# Shaping a nanobody interface against a bacterial transcriptional regulator

The site on this bacterial transcriptional regulator mixes charged and nonpolar chemistry. Arginines and lysines lie among acidic groups, tyrosines, prolines and valines, so a binder must cover hydrophobic surface without stripping water from charges that it leaves unpaired.

Target sequence: MTKALPTRSCPVAAFQKMISGKYKLRIVWDLKDGPRRYGEIRSGLLRGSSGSAEITPRVLSRELKALTTSGLIDRKDFGEVPPKVEYRLTRKGKSFVPVVAAIREWGERHLGETVAPADAAE

Starting nanobody: QVQLQESGGGLVQAGGSLRLSCAASEHTFDNPLMGWFRQAPGKEREFVAAIDWSSGNPYYADSVKGRFTISRDNAKRTQYLQMSSLKPEDTAVYYCAAAFDFDGNLKSSDFDYWGQGTQVTVSS

Backbone model:
């Protein structure tokens, strides 16, 4: 049986692979307004979670490395004393922000019930 | 879970040299910050040196700059602290430490994993 001519994989499937995991879209969104240090990124993720859910340092580092490898963010170690390390969106990452914005708007419109009880209660 | 094991401590005369080693368990993270702190009796734990495993950039406390050198061996998952021109005030328990990343300061609170410590004693 002869295999069909090779083609590039589906762009949607490639996209799904790139953004897999719980935090990648949220990290990109949090970086839209400028560079952040590791602790600032972690704090932003915790503010978006209900209750005591907490991203572990291991998971956050893995997510940040994956985003860096995908070309969406850069990690810069300034080599200064005291040490300074920042994460920021690349040009590719910045071009992705409108996509995340659309996902956020769709979620607010169609998934707001999953968040509304906590906000509405008090 | 990362486990850290120090070795290489001991007694040395002032002006001498000593090399500390810290081996990490096989499940180390790809971009760890690794380093050394020390604590003399009755004093707070203080930063000595660190190395960013990703960039290779070393960082030193002012008190050891020019005398101590931190390095790494990725194949052995080991960091080294080469101490030279040792002084009696370098006497302390030295702790290996690791962090997944850091937020711009090299405080002990920024490190997630710690070794048990190794004694370094510098006699005058």
């Amino acid at each position: 049986m002869t295999k069909a001519l090779p083609t590039r994989s589906c762009p949607v499937a490639a996209f799904q692979k790139m953004i897999s995991g719980k935090y990648k879209l949220r990290i990109v969104w949090d970086l839209k307004d400028g560079p952040r240090r590791y602790g600032e990124i972690r704090s932003g993720l915790l503010r978006g979670s209900s209750g005591s859910a907490e991203i572990t340092p291991r998971v956050l580092s893995r997510e940040l490395k994956a985003l860096t490898t995908s070309g969406l963010i850069d990690r810069k170690d300034f080599g200064e004393v005291p040490p300074k390390v920042e994460y920021r969106l690349t040009r590719k990452g910045k071009s992705f922000v409108p996509v995340v914005a659309a996902i956020r708007e769709w979620g607010e419109r169609h998934l707001g019930e999953t968040v509304a009880p906590a906000d509405a209660a008090e | 879970q990362v486990q850290l094991q120090e070795s290489g401590g001991g007694l040395v005369q002032a002006g001498g040299s000593l090399r500390l080693s810290c081996a990490a368990s096989e499940h180390t993270f790809d971009n760890p910050l690794m380093g050394w702190f020390r604590q003399a009796p009755g004093k707070e734990r203080e930063f000595v040196a660190a190395i960013d495993w990703s960039s290779g950039n070393p960082y030193y406390a002012d008190s050891v700059k020019g005398r101590f050198t931190i390095s790494r061996d990725n194949a052995k998952r080991t960091q080294y602290l080469q101490m030279s021109s040792l002084k009696p005030e370098d006497t302390a328990v030295y702790y290996c430490a690791a962090a997944f990343d850091f937020d711009g300061n090299l405080k002990s609170s920024d490190f997630d994993y710690w070794g048990q410590g190794t004694q370094v004693t510098v006699s005058s």

Numbering is sequential along each chain and follows no antibody scheme. All structures and binding effects here came from computation rather than experiment.

Initially, the binder's CDR1 loop met target Lys65, while CDR2 faced the strand carrying Arg75 and Asp77. CDR3 spanned the target's helical Tyr38 and Pro57, loop residue Pro83 and strand residue Val85. Each mutant was made from the running best and compared with it.

## CDR2 and the charged strand

The first mutant changed Asn57 to Leu in CDR2, where the amide had hydrogen-bonded to target Asp77. Computed binding went down, and the swap was dropped. No reliable pose emerged, but leucine cannot donate that hydrogen bond, a plausible reason for the loss.

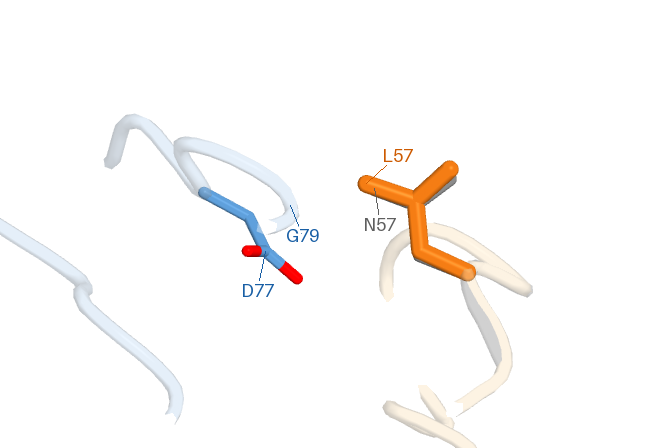
Asn57 to Leu near target Asp77 and Gly79, with the old side chain gray, the new one orange and target residues blue. Throughout, dashed lines are the polar contacts of just the one model drawn; some don't hold up in repeat predictions, and the text doesn't count them.

Next, Ser54 to Asp in CDR2 was paired with Asn105 to Gly in CDR3. The serine had grazed target Arg75, and the asparagine had no steady partner. The pair was predicted to boost binding and became the running best. Asp54 formed salt bridges with target Lys65 and Arg75, while Gly105 only brushed Pro82 and Pro83. Charge pairing is an attractive explanation, although neither swap was tested alone.

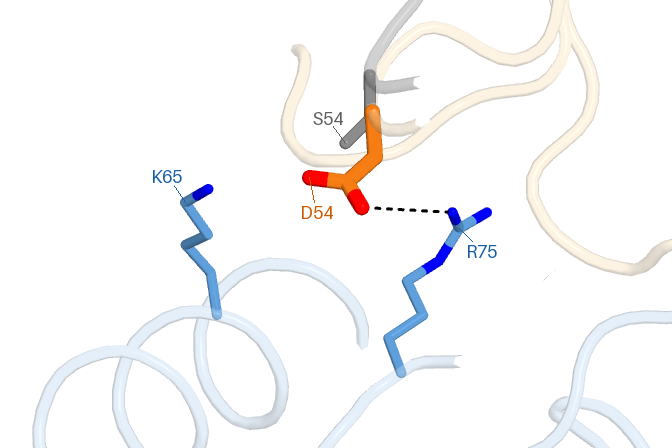
Ser54 to Asp beside target Lys65 and Arg75.

Ser55 to Gly, Tyr59 to Arg and Asp103 to Asn came together. Both CDR2 residues had hydrogen-bonded to target Asp77, with the tyrosine also covering the loop from Gly79 to Pro83, while CDR3's Asp103 had paired with target Arg37. Computed binding fell sharply. The discarded mutant could not be placed reliably; losing two hydroxyls and a negative charge may have undone several polar anchors at once.

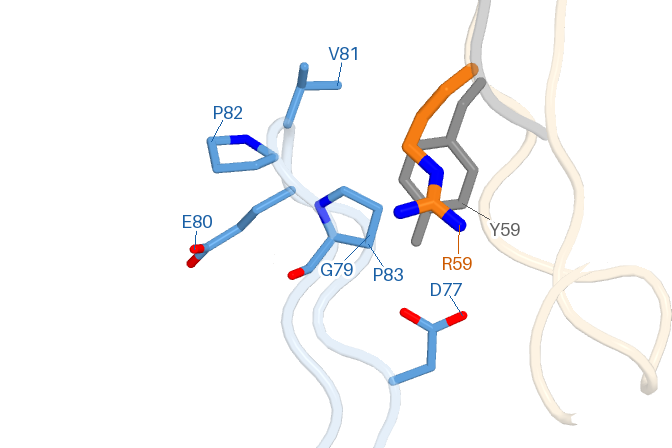
Tyr59 to Arg, overlaid on the earlier pose, with target Asp77 and Gly79 through Pro83.

Another mutant combined Thr28 to Asn, Asp52 to Glu and Tyr59 to His. Thr28 in CDR1 had no stable contact, Asp52 had paired with target Arg75, and Tyr59 had met Asp77 and the adjoining loop. The set was predicted to be strongly deleterious and was abandoned. Its pose was uncertain, though a longer acid and a smaller ring might both fit the strand poorly.

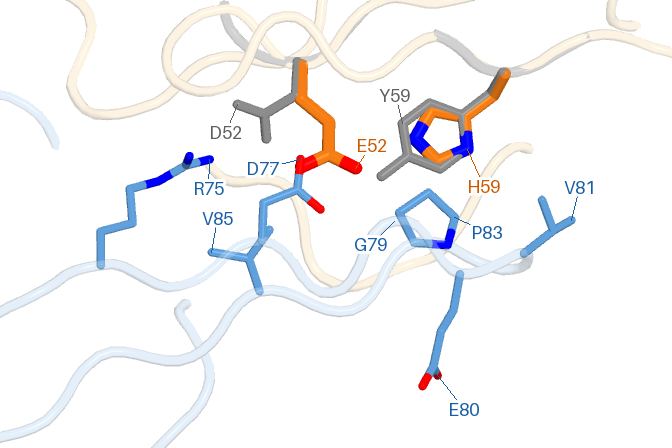
Tyr59 to His and Asp52 to Glu, overlaid on the earlier pose, near target Arg75, Asp77 and Pro83.

## CDR1, CDR3 and the helical face

In CDR3, Asp101 to Phe replaced an acid resting against target Tyr38. This swap was predicted to diminish binding, so aspartate stayed. The ring touched target Tyr38 and Pro57, and the backbone of binder Phe100 gained a hydrogen bond to Ser61. These added contacts do not explain the decline.

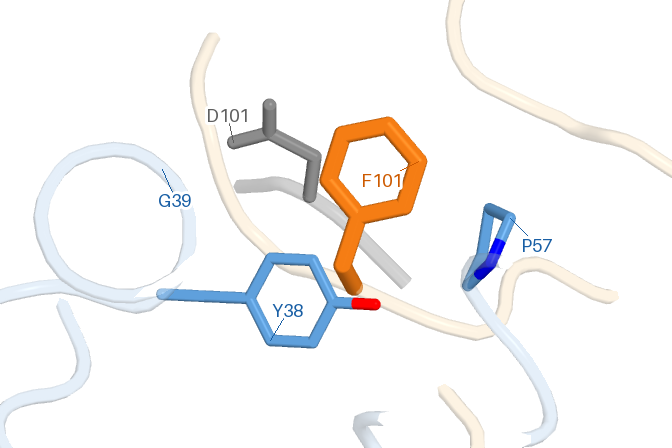
Asp101 to Phe with target Tyr38, Gly39 and Pro57.

Asn31 to Glu and Leu33 to Phe in CDR1 accompanied Phe100 to Gln and Asp101 to Tyr in CDR3. On the target, Asn31 had contacted Arg75, Leu33 had skimmed Pro83, Phe100 had covered Pro57 and Ser61, and Asp101 had met Tyr38. Predicted binding dropped steeply, leaving the running best unchanged. Without a dependable pose, no single swap could be blamed.

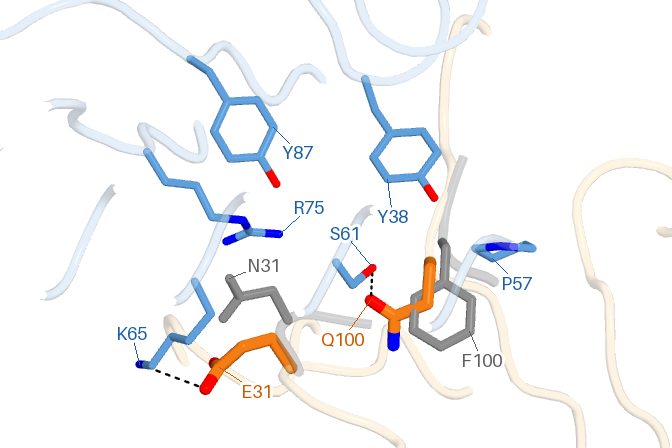
Phe100 to Gln and Asn31 to Glu near target Pro57, Ser61, Lys65 and Arg75.

Pro32 to Asn altered a CDR1 residue with no lasting target contact. Computed binding went up, and the swap was kept. Asn32 hydrogen-bonded to target Lys65 and lay against Arg75. Salt bridges also appeared from binder Asp30 to target Arg58 and Arg62, and from binder Asp101 to Arg75. Besides supplying an amide, replacing the rigid proline may have let the loop settle against the helix.

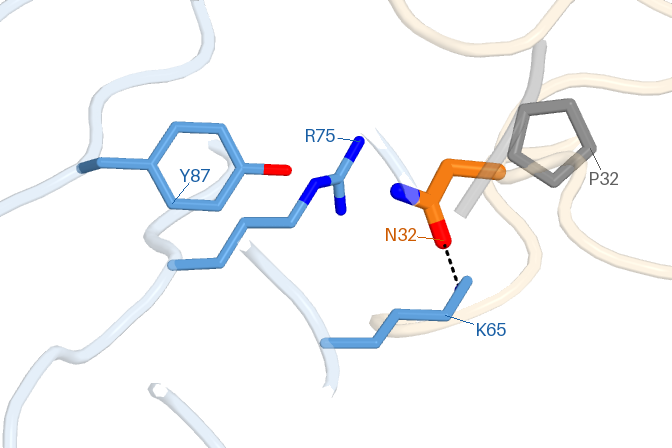
Pro32 to Asn among target Lys65, Arg75 and Tyr87.

The next mutant carried Phe29 to Asp, Phe100 to Tyr, Asp101 to Phe and Phe102 to Val. Phe29 in CDR1 had lacked a steady partner. In CDR3, Phe100 had touched target Pro57, Arg58 and Ser61; Asp101 had engaged Tyr38, Arg75 and Tyr87; and Phe102 had covered Pro83 and Val85. Together the swaps were predicted to be beneficial, and all were carried forward.

Phe101 gave up the acid's polar bonds but nestled among target Tyr38, Pro57, Leu60, Ser61 and Leu64, a largely nonpolar patch suited to a ring. Tyr100 and Val102 kept most of their predecessors' contacts, and Asp29 grazed target Lys65. Since Phe101 alone had lowered computed binding earlier, its fuller fit probably depended on Asn32 or the accompanying swaps.

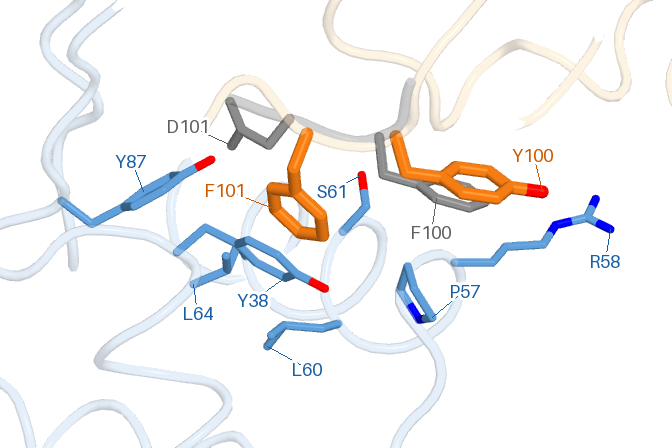
Asp101 to Phe and Phe100 to Tyr with target Tyr38, Pro57, Arg58, Leu60, Ser61 and Leu64.

Asp30 to Gly, Tyr100 to Gln and Phe101 to Leu followed. The acid had paired with target Arg58 and Arg62, the tyrosine had leaned on Pro57 and Arg58, and the phenylalanine had occupied the helical patch. A large fall in computed binding ruled this mutant out. Gly30 made no salt bridges, and Leu101 lay against target Pro83 and Val85 instead of the helices. Gln100 hydrogen-bonded to target Ser61, but binder Asn32 lost its bonds to Ser61 and Lys65, suggesting a broadly loosened hold on this face.

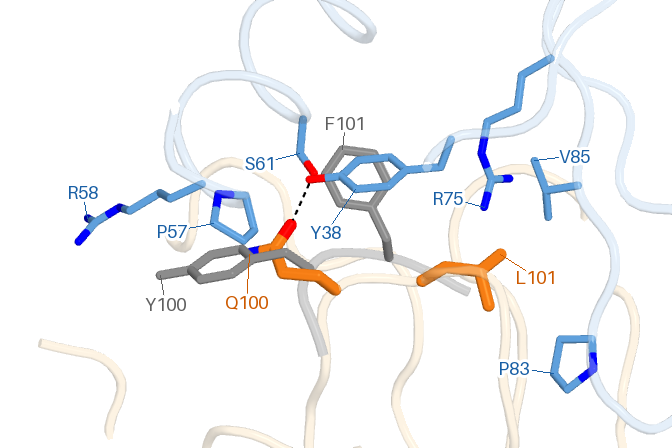
Phe101 to Leu and Tyr100 to Gln near target Tyr38, Arg58, Ser61, Pro83 and Val85.

## Around the target's Pro83 loop

Leu106 to Phe enlarged a CDR3 side chain lying against target Pro83. The swap was predicted to be deleterious and was not retained. The ring reached no new partner, while binder Val102 lost target Val85 and Asn32 lost its bond to Ser61. Although other contacts appeared, the extra bulk may have displaced useful ones.

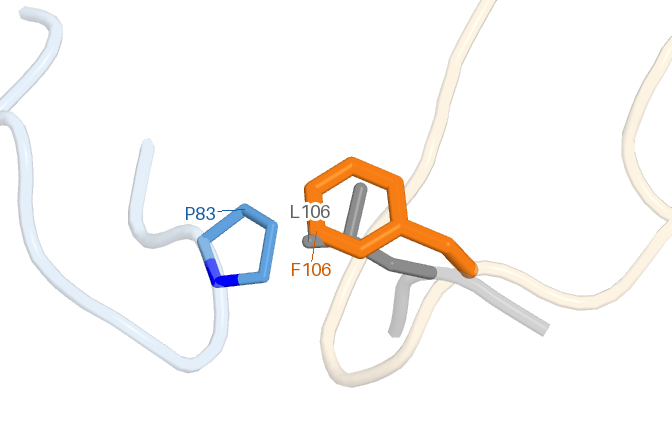
Leu106 to Phe beside target Pro83.

Asp52 to Arg, Tyr59 to Leu and Asp103 to Gly were then combined. The acids had formed salt bridges with target Arg75 and Arg37, respectively, and the tyrosine had bonded to Asp77 while touching Val81 and Pro83. Computed binding went down greatly, and the running best stood. No trustworthy pose was found, but repulsion between Arg52 and target Arg75 could have compounded the loss of polar partners.

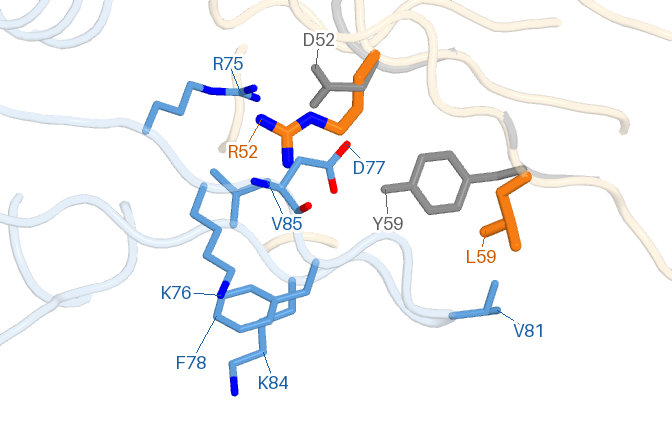
Asp52 to Arg and Tyr59 to Leu, overlaid on the earlier pose, near target Arg75, Asp77 and Val81.

Val102 to Met changed a CDR3 residue touching target Pro83 and Val85. It was predicted to diminish binding, so valine remained. Methionine kept only Pro83, and binder Tyr59 traded target Val81 for Gly79. In this background, the flexible chain perhaps fitted less snugly than the branched one.

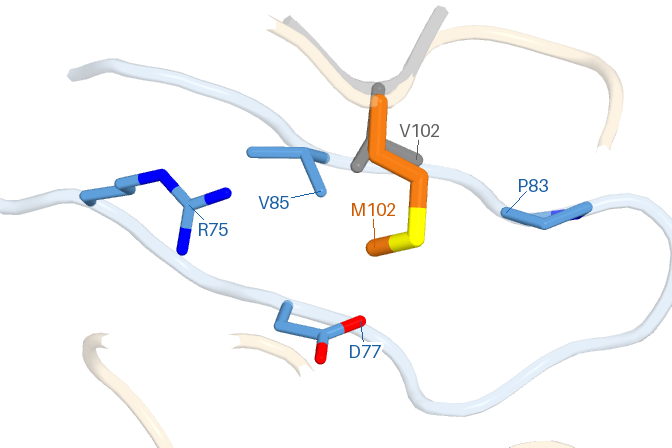
Val102 to Met with target Arg75, Asp77, Pro83 and Val85.

Val102 to Met was also tried with Asn31 to Ile and Leu33 to Ala in CDR1. Asn31 had only brushed target Lys65, Leu33 had no persistent contact, and Val102 had met Pro83 and Val85. Computed binding rose, making this the running best. Met102 again touched only Pro83, and the CDR1 pair gained no contacts. Binder Asp103, however, settled against target Arg37 and moved its hydrogen bond from the backbone of Gly39 to that of Val85. One or both CDR1 swaps evidently outweighed or removed methionine's cost, perhaps by adjusting how the loops sat together.

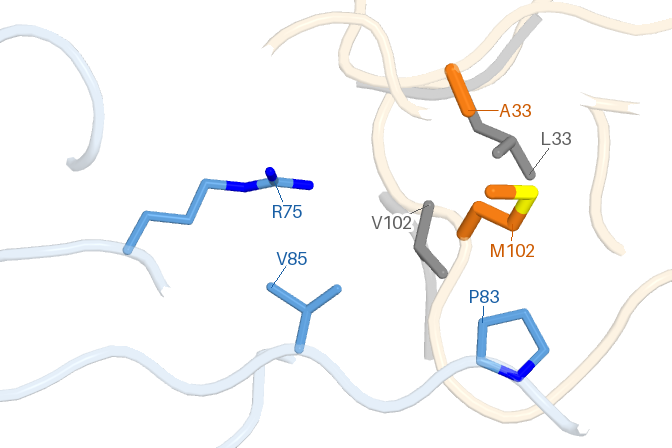
Val102 to Met and Leu33 to Ala near target Arg75, Pro83 and Val85.

## Between strand and helices

Asp52 to His, Asp54 to Trp and Phe101 to Val replaced both CDR2 acids paired with target Arg75 and the ring on the helical patch. The mutant was predicted to diminish binding severely and was set aside. His52 hydrogen-bonded to target Asp77, and Trp54 spread over Arg75, Lys76, Asp77 and Val85, but Val101 reached only Tyr38. The new contacts apparently could not repay the lost salt bridges and helical packing.

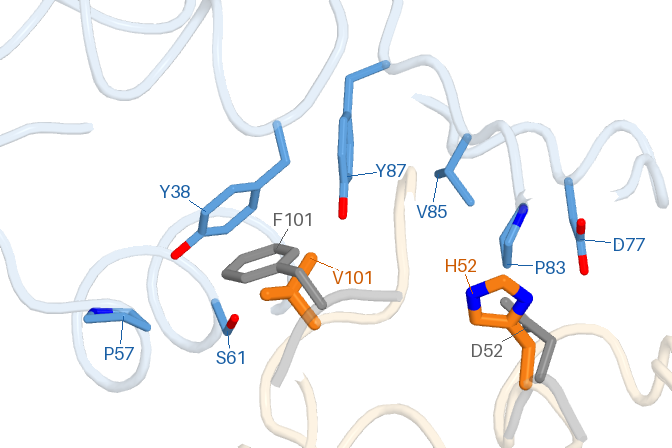
Phe101 to Val and Asp52 to His near target Tyr38, Pro57, Ser61 and Asp77.

A further mutant joined Ile31 to Leu, Asn32 to Leu, Phe101 to Asp and Met102 to Ile. Ile31 had skimmed target Lys65, Asn32 had bonded to Ser61 and Lys65, Phe101 had filled the helical patch, and Met102 had touched Pro83. Computed binding dropped far below that of the running best, which was retained. Leu31 had no steady contact, and Ile102 kept target Pro83. Leu32 still met Arg75 but lacked the hydrogen bonds, and Asp101 touched only Tyr38; these two losses offer the likeliest explanation.

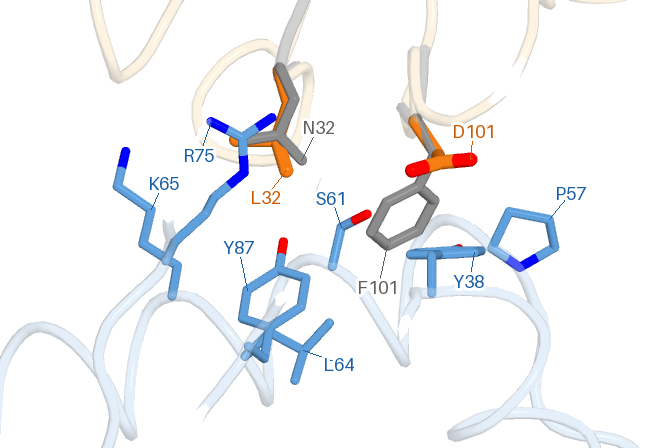
Phe101 to Asp and Asn32 to Leu with target Tyr38, Ser61, Leu64, Lys65 and Arg75.

## The whole interface

The best design overall was the mutant that added Ile31, Ala33 and Met102, having inherited Asp29, Asn32, Asp54, Tyr100, Phe101 and Gly105. Its interface was modelled with confidence, and its predicted binding was far better than that of the start.

Final sequence: QVQLQESGGGLVQAGGSLRLSCAASEHTDDINAMGWFRQAPGKEREFVAAIDWDSGNPYYADSVKGRFTISRDNAKRTQYLQMSSLKPEDTAVYYCAAAYFMDGGLKSSDFDYWGQGTQVTVSS

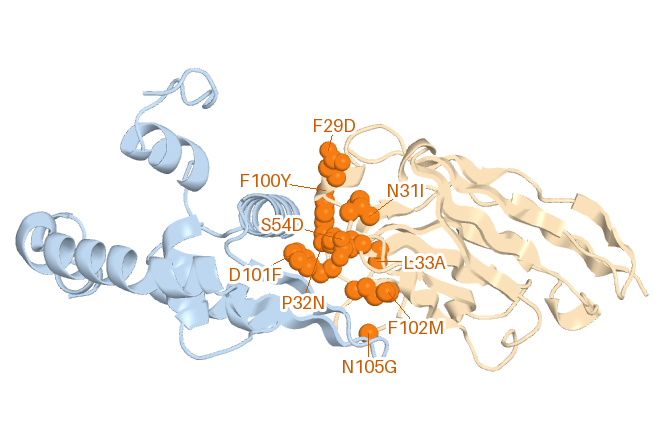
The final complex, with the target pale blue, the binder pale orange and side chains differing from the start as orange spheres.

The predictions favor acids facing this target's arginines: binder Asp30 at Arg58, Asp52 and Asp54 at Arg75, and Asp103 at Arg37. They also favor neutral hydrogen-bonding groups, with Asn32 serving target Ser61 and Lys65, and Ser55, Asn57 and Tyr59 surrounding target Asp77. Aromatic rings at binder positions 100 and 101 suit the helical face, although Phe101 was favored only alongside other changes. Target Pro83 takes nonpolar side chains at positions 102 and 106, plus a backbone hydrogen bond with Gly104.

The same predictions argue against leucine at binder position 57, phenylalanine at 106, and methionine at 102 without the accompanying CDR1 swaps. Combinations that replaced Tyr59, removed the paired acids or shrank a seated Phe101 were the kind most strongly disfavored, though their individual costs were never separated.